The target is Hsp33, a redox-regulated chaperone from Neisseriales: MLTSFVQKFIFEKLPIKGAMVVLEDCWDTIANQREYPLGLKQLLGELLAANVLLTSNLKLQGKVICQIQDNPHFRLVVSECSNDMVVRATAKFVAIDEAVISYSEYMQDGRLVVSIDSKNEGSLYQSVIAFNGSLVDEIINNYMAQSEQLKSWFLISYSEHRVVGFMLQQLPDTHHQFTEEIERVFMLANTLTTYELMHTNLQRILYQLFNEDDIVVMPEQAVKFGCSCSRHRVSEILRSLGKVELESLIAEQGNITVDCDYCNAEYKFTQQELSEFVLQLSIDEIPLISDKVH

The starting design is an 87-residue minibinder: RKSREEIKRELYEKAYDIVFQAFSWRNNRLKRAVMRLLIKIIKELMEYDDDPEVSDLYDKVYSLRNVEDEELDDVFRIFYLFLLRRR

This is the structural model for those sequences.
């Protein structure tokens, strides 16, 4: 049994699909990267669950990036989920005693930007979701209700060590064959509580809500923490700075430590290593003798 | 031998990869060096992308090149949001 997973399901006879996400070990890894204020921790966890749900229901080679903009309490809140269910998330906040700011206070200002980076289409799609509710699932539900002709519904439940999300999405119903059945399914889904979502598994939820319907449940897919940073990628950026900038960095700081907010990895470069980058850049600037013109 | 479009794509991918990695870094002196590199890449992009939004980005980030360390994340956010839309 996986401790962090997403599980998709489809209605066999109705144009409706859904998913449930459970984040435990993956969430603990992310949540323990910082001492986040409690309200911000909840926001980050709910954003991550929403991101996994959104990503799981796309035919996507790429990733979905969720970020919060225009909020006075933090400089960065971002969550990423790849189509392979590899996730990372972080927040940078103004570090003056934020311990008393509640989750609902964090949600007073800003907007959620959802970016779909698809390798298949070679393009980026963005949606901007206003903060017009107190919770992540509320703002997504409000946005979908205004922007989409097809029904969707999201519910997210949070505790310190466990974040659970549930979604339903209507598929196209070309001749409105299933209008009443779709309404029934979404009305029943709306009776699901955050307590039930946190404390019950998908199969029991589907039985309790939809026992009249034929539903196919897919295997659990693991959700894993992962970060793409590496010493090699950092060294490539350092070399890209060029000779003059590297010499200035060496003179001012000697050794350089680079750290990643997502995974807390530290990459240390000694003054000698940086000097070797400078030397190699100088060698690459020497013109070939055979290219010389009189 | 690279076409004009290939060069443009490579510059966007390079800038995106740089900002995506460096935004989360804590070393402000290094982030300032990376900001200068990003400004240079955007200036180079203006030779391959006629979209006025590119020149508008350049003018904006160039005007912010001397911000205090506490404001570096704001400049990186400008780069990140623009480049995310263009990748």

The site has two main parts. The binder's helix 2 and the loop before it meet target residues from V234 to N264, a mix of hydrophobic and acidic surface. Helix 4 lies against target strands carrying I65, Q67 and L124, and helix 1 reaches both regions. All structures and binding changes here are computational predictions, not experimental observations. Each mutant is built on the best binder so far, called the reference, and compared with it.

What does R77L do to helix 4, where the arginine hydrogen-bonds to the backbone of target R75?

Prediction: Computed binding holds steady. Leucine only grazes target R75 and L76, and binder W25 and Y80 also lose contacts, so the arginine's bond appears dispensable.

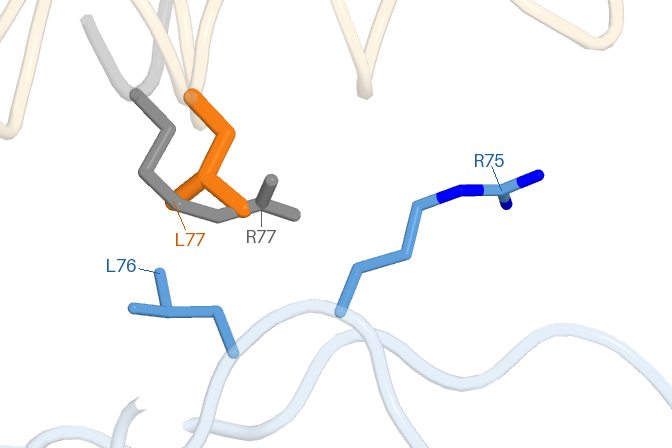
R77L beside target R75 and L76, with the old side chain gray, the new one orange and target residues blue. These views use one predicted model apiece and draw its polar contacts as dashes; a bond that most other predictions lack is treated as absent in the text.

How does F23I fare in helix 1, where the phenylalanine rests against target L76?

Prediction: The mutant ties with the reference. Isoleucine reaches the same leucine, suggesting that this hydrophobic contact needs no ring.

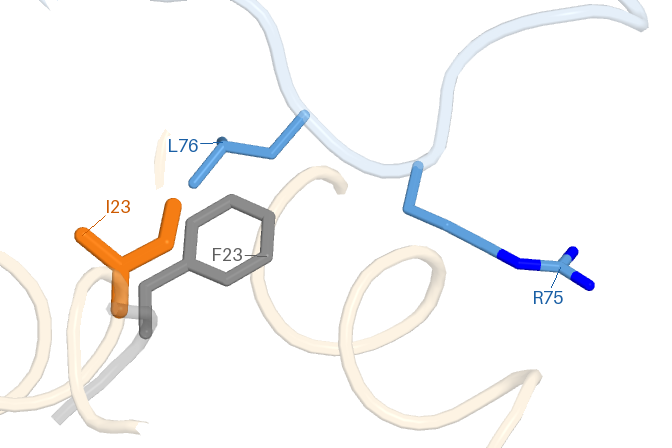
F23I with target R75 and L76.

What if E70D shortens a helix 4 glutamate that just brushes target R75?

Prediction: Modelled binding is essentially unchanged. Aspartate keeps both the charge and the glancing contact.

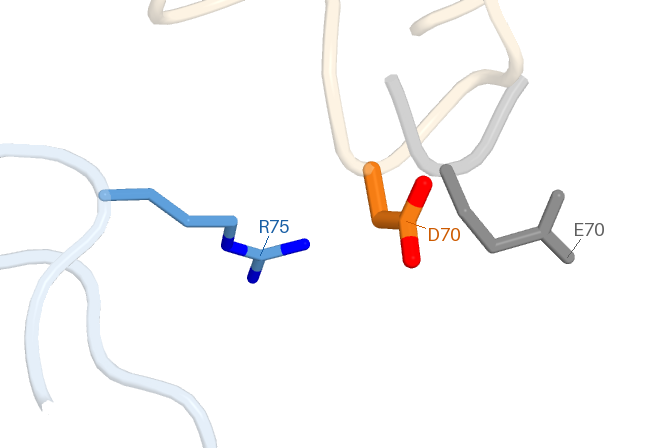
E70D near target R75.

Does K8R matter, at a helix 1 position with no lasting target contact?

Prediction: Computed binding stays level. Arginine also remains clear of the target, probably explaining the tie.

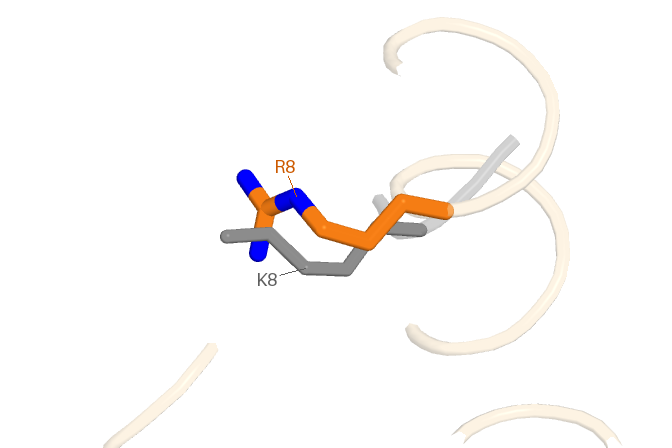
K8R, with no target residue close enough to draw.

What happens with K14F, L30F and R36P together? Binder K14 skims target S240. In helix 2, L30 sits against target L238 and V258, and R36 forms a salt bridge with target E245.

Prediction: Computed binding goes down sharply. F14 settles on target S240 and F30 adds target I237, but the salt bridge disappears. Proline may disrupt the helix, or F30 may crowd its hydrophobic patch; the mutant cannot separate these effects.

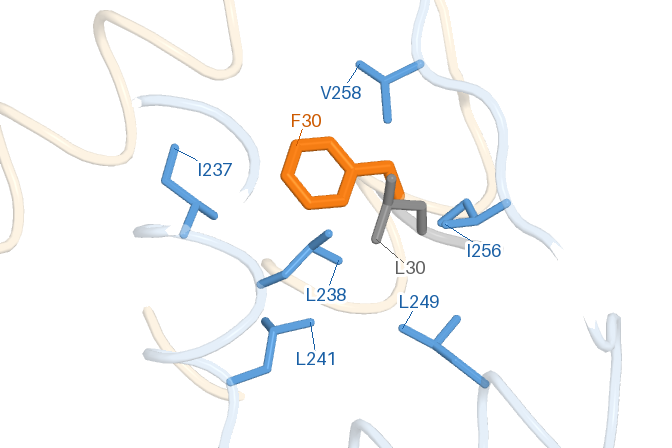
L30F among target I237, L238, L241 and V258.

What about D17A, S24N and L84Y? Binder D17 has no regular partner, S24 touches target Y262 from the end of helix 1, and L84 meets target I65 and L124 from helix 4.

Prediction: The trio is predicted to weaken binding greatly. A17 remains free, N24 shifts to target K92 and D261, and Y84 adds target S115. Losing the serine's fit or burying a tyrosine hydroxyl could be costly, though neither is tested alone.

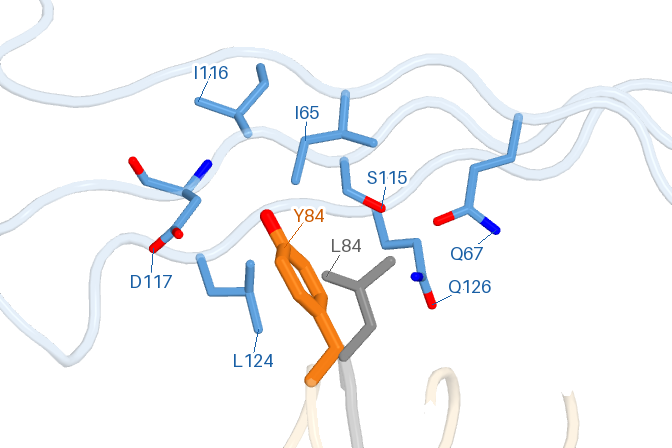
L84Y with target I65, S115 and L124.

Where do D17G, A33S and R77K lead? Binder D17 lacks a steady contact, A33 nestles against target L241 and E245, and R77 bonds to the target's R75 backbone.

Prediction: Expected binding is about the same. S33 keeps its neighbours and hydrogen-bonds to target E245, while K77 preserves the backbone bond. Both seem adequate stand-ins.

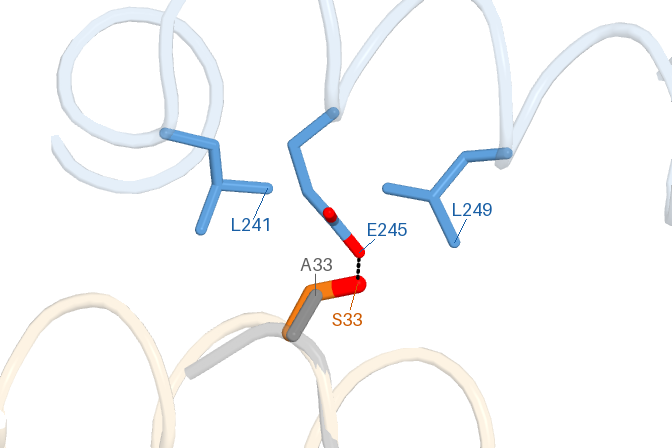
A33S beside target L241, E245 and L249.

What does S24D do by itself, replacing the serine that touches target Y262?

Prediction: It comes out behind in the prediction. D24 gains a backbone hydrogen bond with target D261 but places its negative charge beside that acid, so repulsion is a likely cause. Binder W25 also loses its backbone bond to target K92.

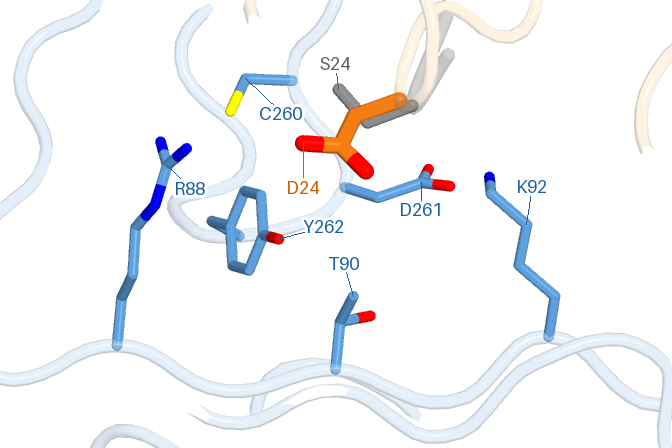
S24D near target K92, D261 and Y262.

How do L37P, E70V and Y80W combine? Binder L37 lies on target S240 and L241, E70 grazes target R75, and Y80 leans on target Q67.

Prediction: They are predicted to diminish binding severely. W80 adds target I65 and V78, but P37 loses target S240, V70 has no stable partner, and polar links to target K92 and R75 vanish. Proline, which lacks the backbone NH that helices use for hydrogen bonding, is again a plausible but unproven culprit.

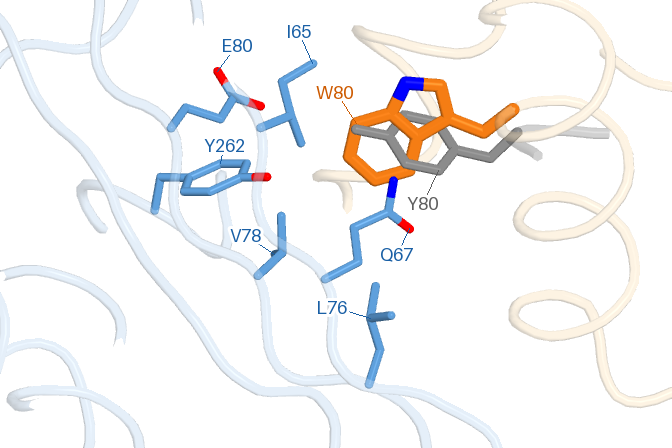
Y80W with target I65, Q67 and V78.

What follows when A33K puts a long, charged side chain where alanine meets target L241 and E245?

Prediction: Computed binding hardly moves. K33 forms salt bridges with target E245 and E252 and bonds to S248, while binder R29 gives up target E245, S248 and L249. The lysine seems mostly to take over its neighbour's job.

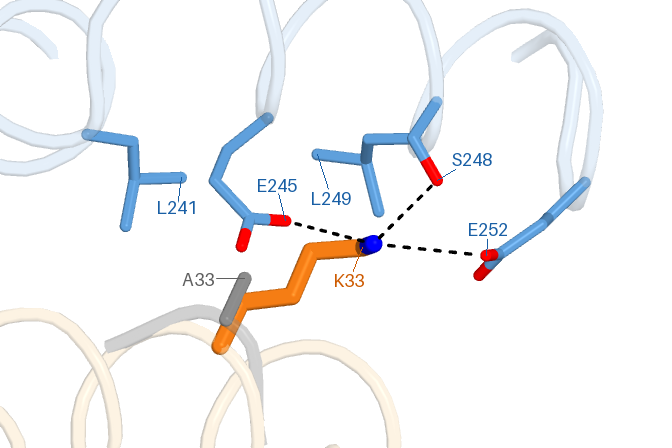
A33K among target L241, E245, S248 and E252.

What do A33M, V34K and L37M do to helix 2? Binder A33 and L37 both contact target L241, while V34 lightly brushes target I237 and L241.

Prediction: The mutant falls far behind in the prediction. No reliable bound arrangement emerges, so contacts cannot explain the result. Added bulk and charge near a hydrophobic surface are one possibility.

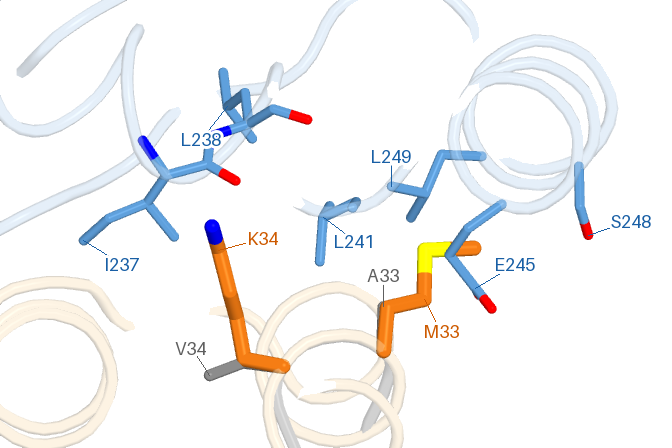
A33M and V34K laid onto the reference's pose, near target I237, L241 and E245.

How about R26K, K31R and R77S? In the binder's loop, R26 pairs with target D261, touches D259 and bonds to N264. Binder K31 sits near the like-charged target K92, and R77 bonds to the target's R75 backbone.

Prediction: Modelled binding stays put. K26 loses the salt bridge but gains a backbone bond with target D259, perhaps compensating. R31 still faces a positive charge, and S77 merely skims target L76.

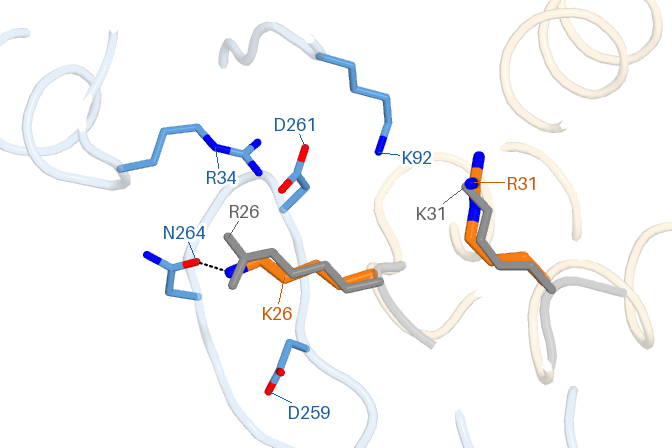
R26K and K31R with target R34, K92, D259, D261 and N264.

What if L30V trims the leucine lying against target L238 and V258?

Prediction: Computed binding goes up, and this mutant becomes the reference. V30 contacts target I256 and V258. A smaller hydrophobic side chain may let helix 2 seat more comfortably, which would also fit the poor showing of the mutant containing L30F.

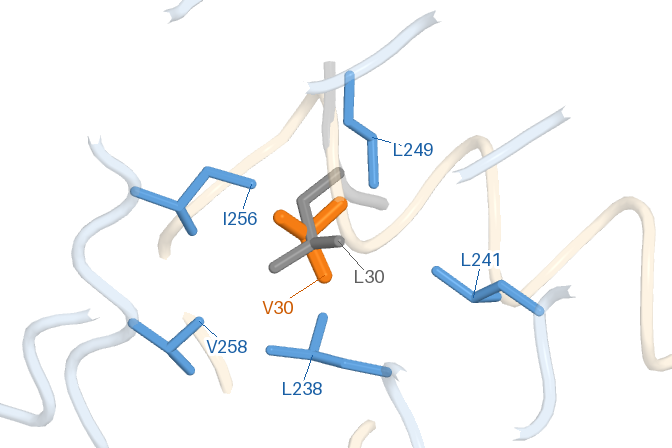
L30V among target L238, I256 and V258.

What is the effect of R29N? This helix 2 arginine forms salt bridges with target E245 and E252, bonds to S248 and touches L249 and Q253.

Prediction: It draws level with the new reference. N29 retains only target Q253, while binder V30 picks up target L249. Surface salt bridges compete with water, which may explain why these contribute little.

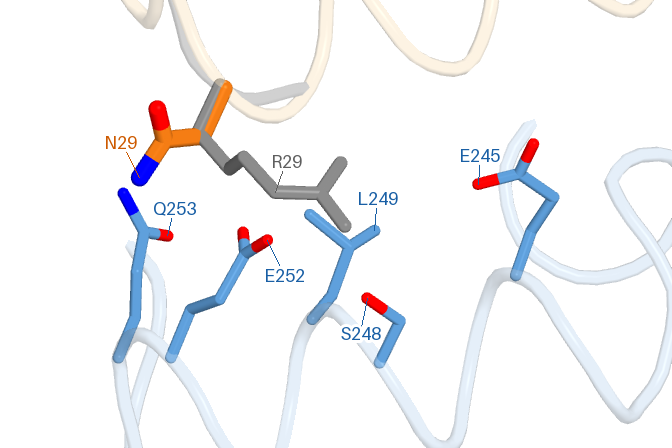
R29N facing target E245, S248, E252 and Q253.

Does L37F change things where leucine covers target S240 and L241?

Prediction: Expected binding is much as before. Phenylalanine covers the same residues and seems to serve equally well, although binder A33 loses target L241.

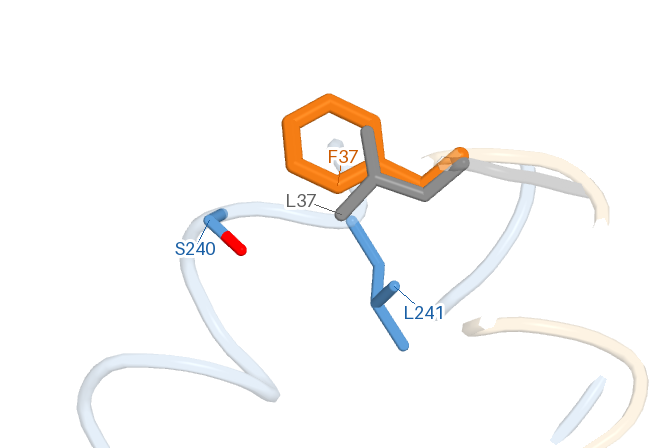
L37F against target S240 and L241.

What comes of W25F, R77Q and L84F? The binder's loop residue W25 lies on target V234, I237 and V258. In this reference, R77 only brushes target Q67, Q69 and R75, and L84 meets target I65 and L124.

Prediction: The set is predicted to strengthen binding, and all three substitutions join L30V in the reference. F25 keeps the tryptophan's partners, Q77 contacts target Q69 and bonds to the R75 backbone, and F84 spreads over target S115, D117, L124 and Q126. Binder F20 moves onto target I65. A closer fit along the strands may be responsible, but no single substitution can claim the credit.

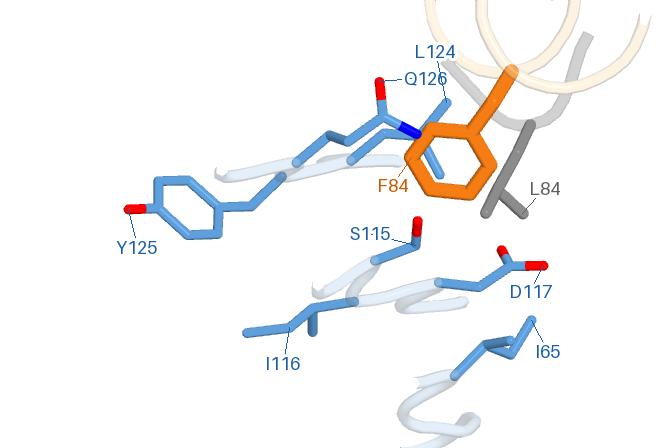
L84F with target I65, S115, D117, L124 and Q126.

How do R26G, R29K and F84W play out? Binder R26 now pairs with target D259 and D261, R29 pairs with target E245 and E252, and F84 occupies the strand surface around target L124.

Prediction: Computed binding drops steeply. W84 adds target I65 and I116, but G26 keeps only its backbone bond to target D259, and K29 touches only target Q253. Since R29N shed the same salt bridges harmlessly, the flexible glycine or bulky tryptophan seems the likelier cause.

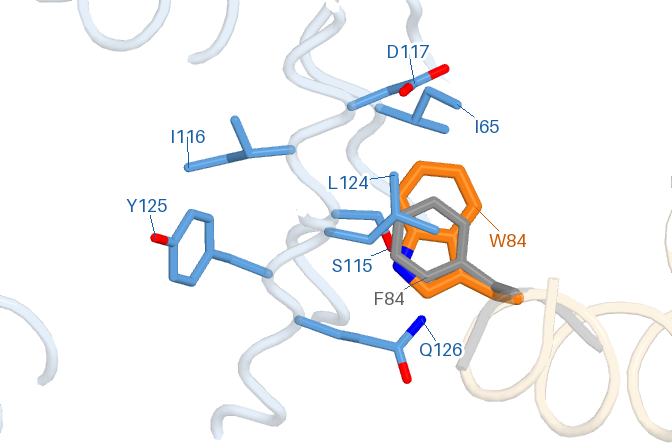
F84W with target I65, I116, L124 and Q126.

The best design carries W25F, L30V, R77Q and L84F, and comes out far ahead of the start in the prediction, with a confidently modelled interface: RKSREEIKRELYEKAYDIVFQAFSFRNNRVKRAVMRLLIKIIKELMEYDDDPEVSDLYDKVYSLRNVEDEELDDVFQIFYLFLFRRR

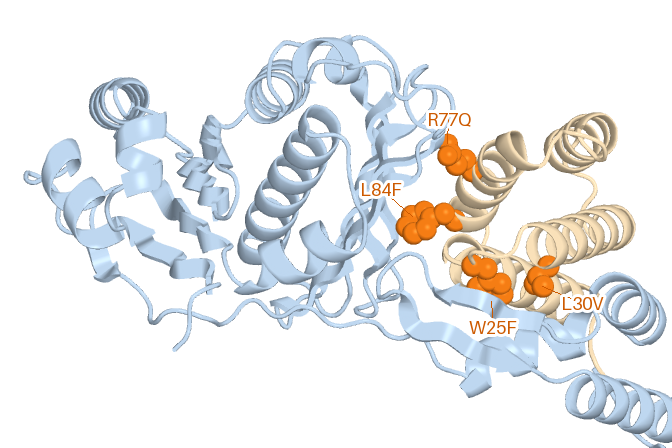
The final complex, with the target pale blue, the binder pale orange and side chains that differ from the start as orange spheres.

What does this target want from a binder? The predictions favor well-sized hydrophobic groups on the patch formed by target V234, I237, L238 and V258: an aromatic ring at binder position 25 and a compact valine at 30, the only substitution predicted to boost binding on its own. Leucine or phenylalanine at binder position 37 covers target L241. Along the strands, they favor binder Q77 and F84, a pairing tested only together with F25.

Near target D259 and D261, the favored binder residues are a small, neutral serine at 24 and arginine or lysine at 26. Binder positions 23, 29, 33 and 77 tolerate some variety. The predictions argue against an acid at 24 and, less certainly because those substitutions came in groups, against proline in helix 2, lysine at 34, glycine at 26, and tyrosine or tryptophan at 84.